# Designing a minibinder against a Stenotrophomonas DUF4952 protein

The target is a DUF4952 domain-containing protein from an unclassified Stenotrophomonas, and the sequence used here may be just one domain of it. The site is a set of beta strands and their neighbouring loops, approached by a 72-residue minibinder.

Target sequence: MICFPLFHHAPGILLLASLSGGAPAQALAEWEQQGRADGLARPDTPCQDFLQAMGRKPAGLEYVGCSQDDASYIKPMQAHYRVAGARAGQVEAYLHATFGMPVLRYVCCGWSNGAPYYWREGPDTVRYQIGMGVESLPHERSQWWRIEAFNVTVEVLRQSP

Starting binder: MKIIKAIRDGDEYYAIDEDGRKLYILIEKDYVEAYVMKNGFWKPLQSRKIIEELRKQLEEREKNGEVIEVKR

Computed backbone of the complex, before any changes:
């Protein structure tokens, strides 16, 4: 139906329809066609310690677990991490140097990397949202050791918004 | 989700809602994204209806001069 305005210039659409033998195969085909370029994770990507899987996990950063939401349209997966306040500066420096994550700033009631930050190693690679922060006092960087733990989150999406 | 304060930096809006949640909204010509701060992470909002409501609120506030512009 959708092909008719294009004078059947889409023989590949028929092939794609023929290749949609099931939800996993269709999802993978859509990923190959567009999702990869958009930075989506493969549909079969396990929820996991993404920093460890990349080989880019700093010392002191504790993996807490990965949560995922298959009911949500964007199908996010979030790896959650914690680091003691006494070691948070080292983790911040590592994420900044390795991924370009902005250093944290204190803005009313907490520390964060500011705006949402996305990182990709190159075109056609997975895009990660990387964030670090805590909603806690103190508001001075020299007092971070008083903060029990900072949170780090690394998120991927398996479907475009 | 009702915005009670908004700041604009170029195409980016930083806002606070009635419940004190921190919001980040990016508005470009035909493109809107919105996020809520959760535990030090900007979590993407997934409801297009809510995102559009936020965009409309920001437009209304702009018309009324209720958005503070910052420069970097």
């Amino acid at each position: 139906m959708i092909c008719f305005p294009l004078f059947h210039h889409a023989p590949g659409i028929l092939l794609l329809a023929s290749l949609s033998g099931g939800a996993p195969a269709q999802a993978l085909a859509e990923w190959e066609q567009q999702g990869r370029a958009d930075g989506l994770a493969r549909p079969d990507t396990p929820c996991q310690d993404f920093l460890q899987a990349m080989g880019r996990k700093p010392a002191g950063l504790e993996y807490v677990g990965c949560s995922q939401d298959d009911a949500s349209y964007i199908k996010p997966m979030q790896a959650h991490y914690r680091v003691a306040g006494a070691r948070a500066g080292q983790v911040e420096a590592y994420l900044h140097a390795t991924f370009g994550m902005p250093v944290l700033r204190y803005v009313c009631c907490g520390w964060s990397n500011g705006a949402p930050y996305y990182w990709r190693e190159g075109p056609d690679t997975v895009r990660y949202q990387i964030g670090m922060g805590v909603e806690s006092l103190p508001h001075e960087r020299s007092q971070w050791w008083r903060i029990e733990a900072f949170n780090v989150t690394v998120e991927v999406l398996r479907q475009s918004p | 989700m009702k915005i009670i304060k908004a700041i604009r930096d170029g195409d980016e809006y930083y806002a606070i809602d009635e419940d004190g949640r921190k919001l980040y909204i990016l508005i470009e010509k035909d493109y809107v994204e919105a996020y809520v701060m959760k535990n030090g992470f900007w979590k993407p909002l997934q409801s297009r209806k809510i995102i559009e409501e936020l965009r409309k609120q920001l437009e209304e506030r702009e018309k009324n001069g209720e958005v503070i512009e910052v420069k970097r």

All structures and outcomes here come from computer prediction, and real binding may differ. Each mutant is made from the best design so far and compared with it. Mutated residues always belong to the binder, and the residues they contact belong to the target.

## The binder's loop and aromatic side chains

What would you expect with alanine in place of Gly40, a loop residue that grazes the target's Asn113 and Gly131 through Val134? Expect roughly unchanged binding. The added methyl rests against Gly133 and Val134 to no evident advantage, and glycine stays.

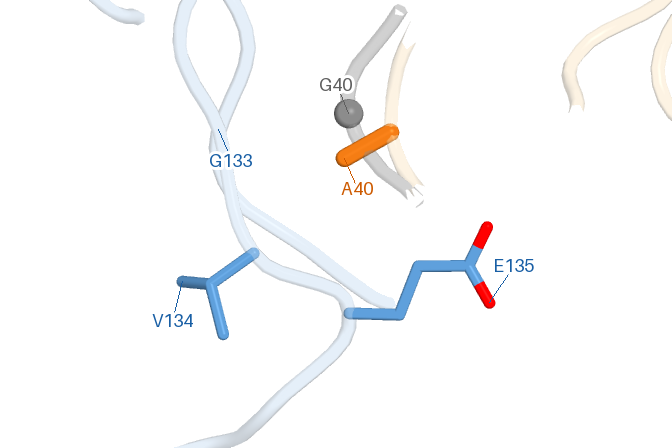
Alanine in place of Gly40 near the target's Gly133, Val134 and Glu135, with the old side chain gray, the new one orange and target residues blue. Each close-up shows one of several predicted models, with close polar atoms joined by dashes; some don't hold up in repeat predictions, and the text doesn't count them.

Judge glutamine in place of Tyr24, a strand residue lying against Ala115 and Pro116: does predicted binding drop? Yes, steeply. The mutant has no reliable placement on the target. Aromatic rings stack well on proline, and a flexible, polar glutamine is probably a poor substitute.

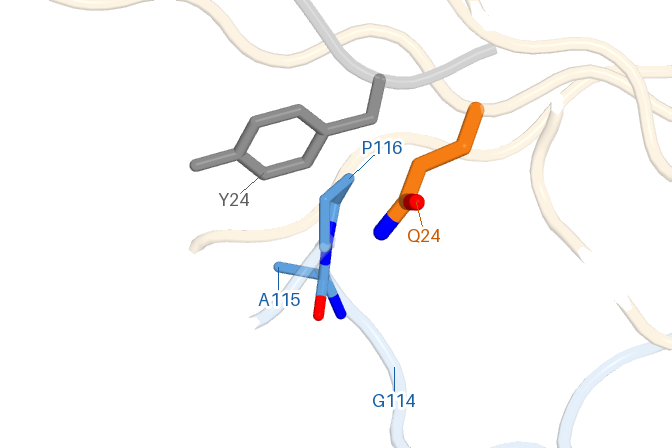
Glutamine in place of Tyr24, with the target's Gly114, Ala115 and Pro116.

Is leucine in place of Tyr24, together with aspartate in place of Asn39, likely to harm binding? The tyrosine covers Ala115 and Pro116, while the loop asparagine only brushes Gly133, Glu135 and Asn151. Yes, it is likely very harmful, and no dependable complex emerges. Leucine may lack the necessary flat face, or aspartate may be repelled by Glu135; this mutant cannot separate the two.

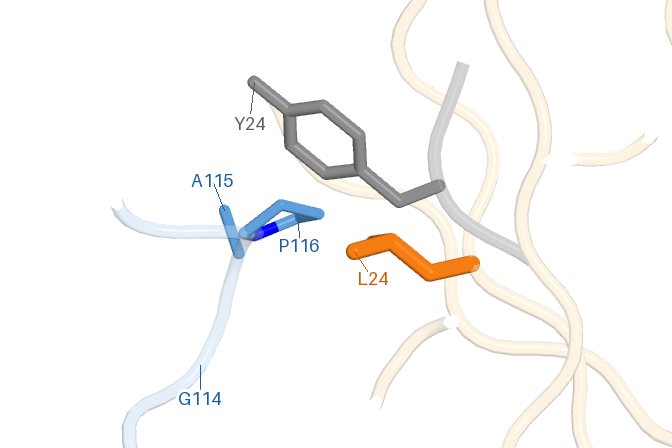
Leucine in place of Tyr24, with the target's Gly114, Ala115 and Pro116.

What would you expect with proline in place of Tyr24 and methionine in place of Phe41? Their rings lie, respectively, on Ala115 and Pro116 and across Gln129, Thr153 and Glu155. Expect much weaker binding. The binder's position becomes uncertain. Two rings disappear at once, and proline may also distort its strand, so the cause is unresolved.

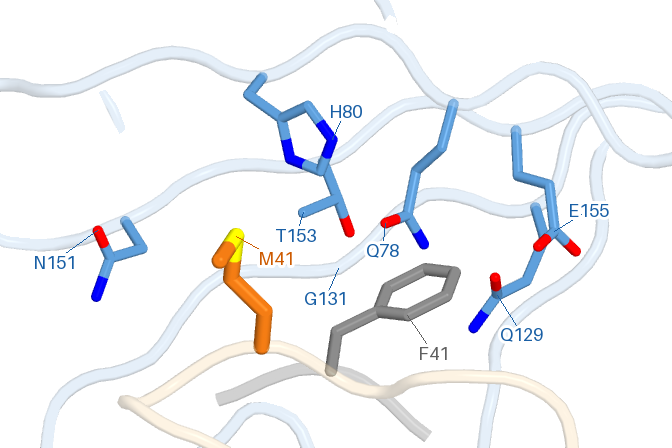
Methionine in place of Phe41, with target residues including Gln129, Thr153 and Glu155.

Judge aspartate in place of Tyr14 with proline in place of Tyr35: does predicted binding drop? Tyr14 just reaches Ala115, whereas Tyr35 sits against Pro116 and Tyr118 and hydrogen bonds to the latter. Yes, it falls sharply, leaving no trustworthy arrangement. Losing the Tyr35 contacts and putting proline in a strand is a plausible cause, though the aspartate may contribute.

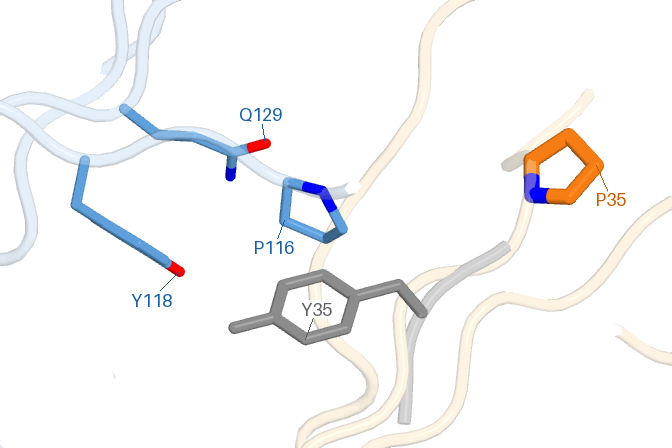
Proline in place of Tyr35, overlaid on the earlier design's pose, with the target's Pro116, Tyr118 and Gln129.

Is glutamate in place of Trp42 likely to harm binding? This strand tryptophan covers Gly114, Ala115 and Pro116, hydrogen bonds to the Gly114 backbone, and uses its own backbone to bond with Gln129. Yes, it is likely very harmful. The mutant cannot be placed with confidence, probably because a smaller, charged side chain cannot replace the broad indole ring.

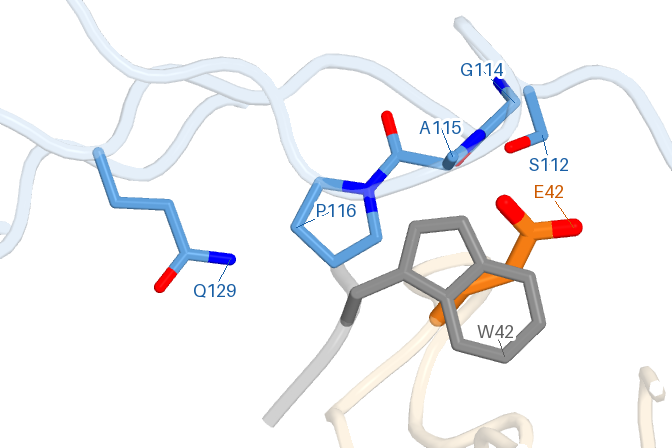
Glutamate in place of Trp42, with target residues including Gly114, Ala115, Pro116 and Gln129.

## Around the target's Ile74

What would you expect with valine in place of Pro44, a strand residue in light contact with Ile74, Tyr118, Gln129 and Glu155? Expect much stronger binding; this becomes the best design so far. Valine only skims Ile74, and the binder's Trp42 loses its bond to Gly114, so the contacts do not explain the gain. Valine may simply suit the strand better, since it restores the backbone NH that proline lacks.

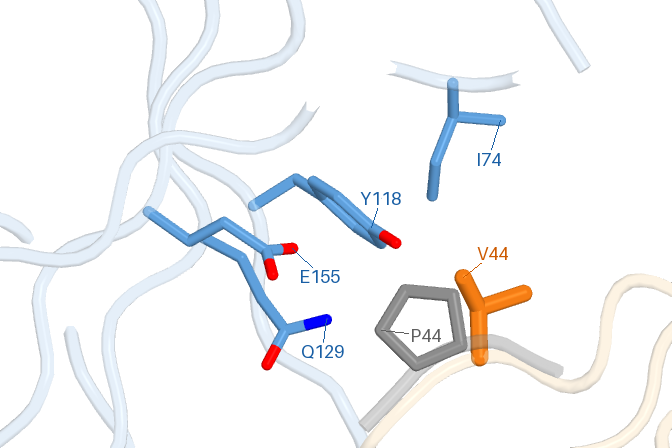
Valine in place of Pro44, with the target's Ile74, Tyr118, Gln129 and Glu155.

Judge glutamate in place of Gln46 with leucine in place of the binder's Arg72: does predicted binding drop? In the valine design, the loop glutamine leans on Ile74 and hydrogen bonds to the target's Ser72 and the backbones of Tyr73 and Ile74; the arginine has no lasting contact. No, it climbs, and both mutations carry forward. Glu46 keeps all but the Ile74 backbone bond, Leu72 grazes Arg105, and the binder's Trp42 stops resting on Gly114. A carboxylate may accept hydrogen bonds better, or removing a positive charge near Arg105 may help, but neither mutation can be credited alone.

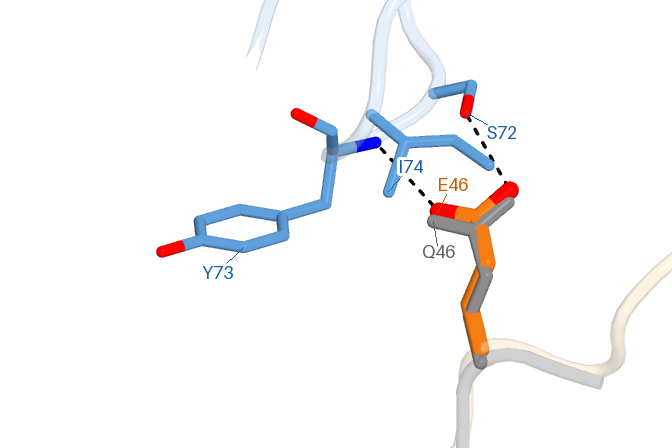
Glutamate in place of Gln46, with the target's Ser72, Tyr73 and Ile74.

Is lysine in place of Leu26, a strand residue with no consistent target contact, likely to harm binding? No, it is likely neutral. Lysine also stays clear of the target, which probably explains the indifference. The best design so far keeps leucine.

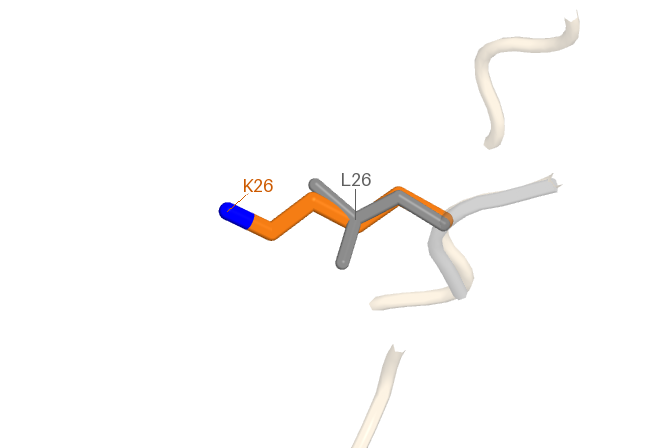
Lysine in place of Leu26, with no target residue close enough to draw.

What would you expect with aspartate in place of Asn39 and serine in place of Glu46? Asn39 now bonds through its backbone to Asn151, and Glu46 bonds to the target's Ser72 and Tyr73 while resting on Ile74. Expect weaker binding. Asp39 retains the backbone bond, but Ser46 scarcely reaches the target's Ser72. The binder's Trp42 regains contact with Gly114 and loses a bond it had formed to the Asn113 backbone. Serine's short reach is a likely culprit, although aspartate is not cleared.

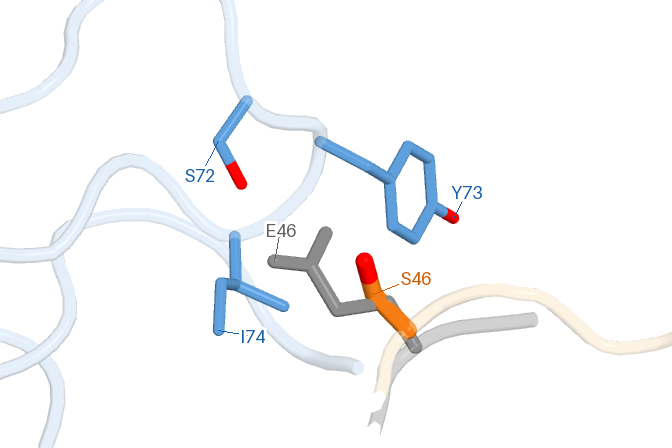
Serine in place of Glu46, with the target's Ser72, Tyr73 and Ile74.

## The middle of the site

Judge isoleucine in place of Lys22 with serine in place of Phe41: does predicted binding drop? The strand lysine bonds to the Val107 backbone and forms a salt bridge with Glu135; the phenylalanine spans Gln129, Gly131, Thr153 and Glu155. Yes, it plunges, and no convincing complex remains. Isoleucine cannot make lysine's polar contacts and serine cannot cover the ring's footprint, so either could be responsible.

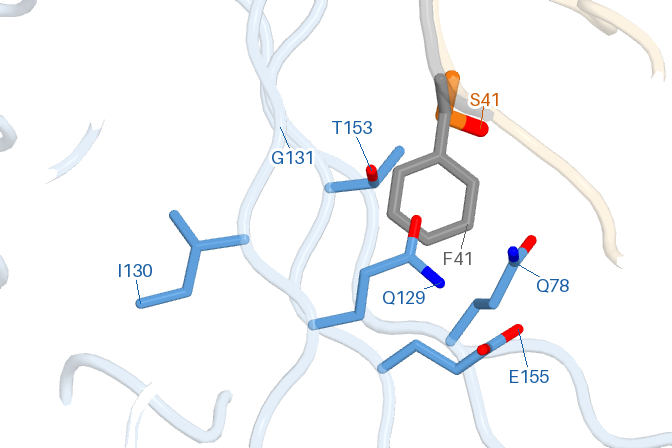
Serine in place of Phe41, with target residues including Gln129, Gly131, Thr153 and Glu155.

Is asparagine in place of Trp42 likely to harm binding? Here tryptophan lies on Ala115 and Pro116, bonds to the Asn113 backbone and keeps its own backbone bond to Gln129. Yes, it is likely very harmful. Asparagine retains the Pro116 and Gln129 contacts and bonds to the Gly114 backbone, but no longer covers Ala115. The binder's Gly40 gains a backbone bond to Met132, while its Lys22 loses the bond to Val107. Together with the glutamate mutant, this suggests that polar groups cannot make up for the indole's surface.

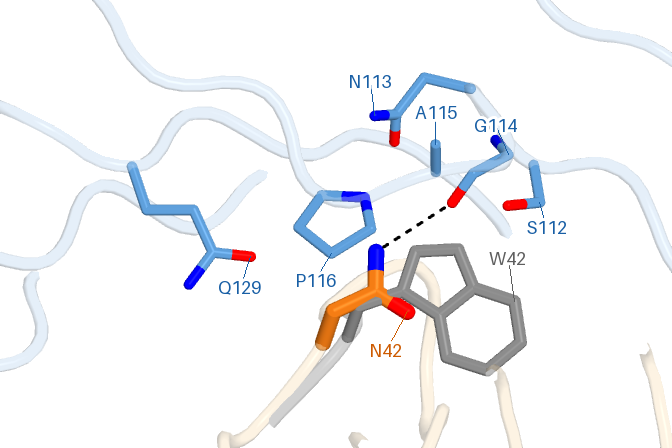
Asparagine in place of Trp42, with the target's Ser112 through Pro116 and Gln129.

What would you expect with glutamine in place of Gly40, which still brushes Asn113 and Gly131 through Val134? Expect weaker binding. Glutamine presses against Gly133 and Val134, and the binder's Trp42 loses its Asn113 bond. Since alanine was tolerated in the starting design, this loop may have room for a methyl but little more.

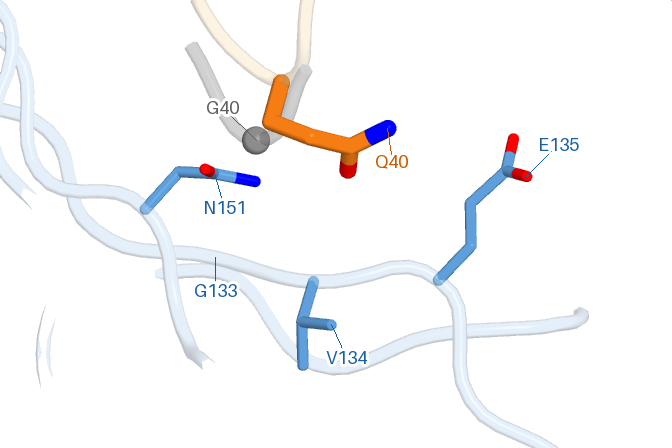
Glutamine in place of Gly40, with the target's Gly133, Val134, Glu135 and Asn151.

## The Ser72–Ile74 loop and nearby strands

Judge arginine in place of Glu46, which bonds to the target's Ser72 and the Tyr73 backbone and touches Ile74: does predicted binding drop? Yes, by a wide margin. Arginine lies against Ile74 and Pro161 but makes neither hydrogen bond, and the binder's Trp42 trades its Asn113 bond for contact with Gly114. This target loop appears to favor a hydrogen bond acceptor, a role arginine's side chain cannot fill.

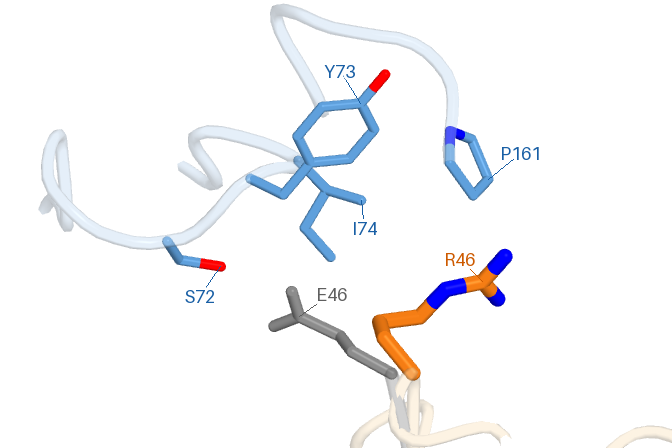
Arginine in place of Glu46, with the target's Ser72, Tyr73, Ile74 and Pro161.

Is lysine in place of Leu26, combined with arginine in place of Val44, likely to harm binding? Leu26 stays off the target, and Val44 only skims Ile74. No, it is likely beneficial, and both mutations enter the best design so far. Lys26 still makes no steady contact. Arg44 lies along Ile74 and Pro161 and hydrogen bonds to Tyr118, while the binder's Trp42 settles back onto Gly114. Because lysine alone was neutral, arginine probably supplies the gain, its reach outweighing any repulsion from the target's nearby Arg127.

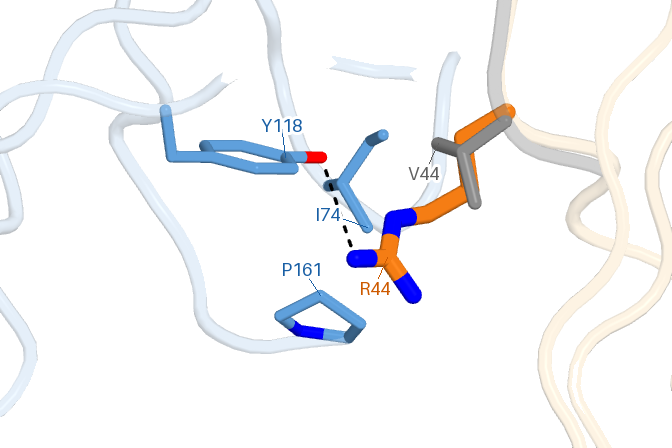
Arginine in place of Val44, with the target's Ile74, Tyr118 and Pro161.

What would you expect with lysine in place of both Glu46 and the binder's Leu72? The glutamate holds the target's Ser72, Tyr73 and Ile74, and the leucine grazes Arg105. Expect much weaker binding. No reliable placement is found. Lys46 cannot accept the glutamate's hydrogen bonds, echoing arginine at that position, but Lys72 could also be repelled by Arg105.

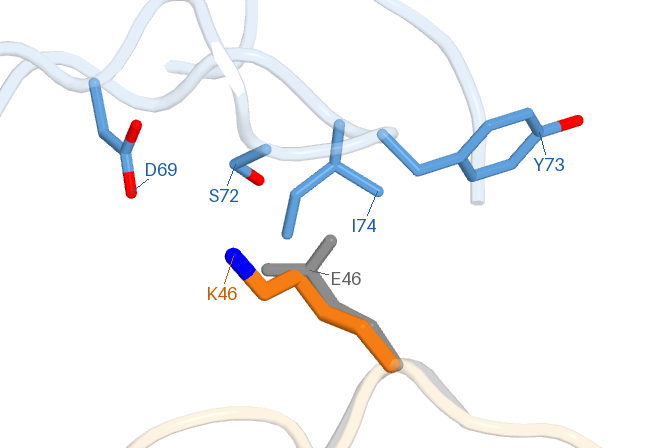
Lysine in place of Glu46, overlaid on the earlier design's pose, with the target's Asp69, Ser72, Tyr73 and Ile74.

Judge tyrosine in place of Phe41 with leucine in place of Arg44: does predicted binding drop? Phe41 covers Gln129, Gly131, Thr153 and Glu155; Arg44 touches Ile74 and Pro161 and bonds to Tyr118. Yes, it drops heavily. Tyr41 adds hydrogen bonds to Gln129 and Glu155 but leaves Gly131, while Leu44 keeps the nonpolar contacts without the Tyr118 bond. The binder's Met37 loses contact with Ser112, and its Trp42 stops lying on Gly114, bonding to that residue's backbone instead of Asn113's. The extra hydroxyl may shift the binder, or the arginine may be missed; the effects are not separated.

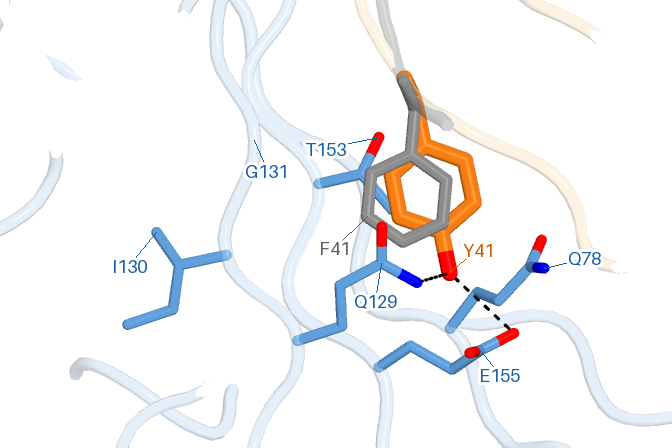
Tyrosine in place of Phe41, with target residues including Gln129, Gly131, Thr153 and Glu155.

## The interface as a whole

The best design overall carries lysine in place of Leu26, arginine in place of Pro44, glutamate in place of Gln46 and leucine in place of Arg72. Its interface is modelled confidently, and it is predicted to bind far better than the starting design.

Final binder: MKIIKAIRDGDEYYAIDEDGRKLYIKIEKDYVEAYVMKNGFWKRLESRKIIEELRKQLEEREKNGEVIEVKL

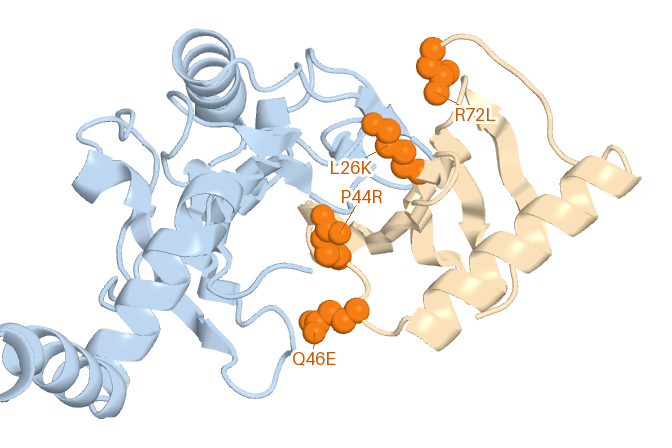
The final complex, with the target pale blue, the binder pale orange and side chains that differ from the start as orange spheres.

The predictions favor aromatic cover around the target's Ala115, Pro116 and Tyr118, supplied by the binder's Tyr24, Trp42 and Tyr35. They also favor keeping Phe41 over Gln129, Gly131, Thr153 and Glu155, and Lys22 beside Glu135 and the Val107 and Cys108 backbones. The case is firmest for Tyr24 and Trp42, since the other three were changed only in pairs.

Near the target's Ile74, the predictions favor a long side chain that can both pack and donate a hydrogen bond at binder position 44, as arginine does, and an acceptor with glutamate's reach at 46. Position 40 is best left as glycine or alanine, while 26 accepts leucine or lysine. They argue against small polar replacements for the rings, proline in the contacting strands, bulk at 40 and positive charge at 46.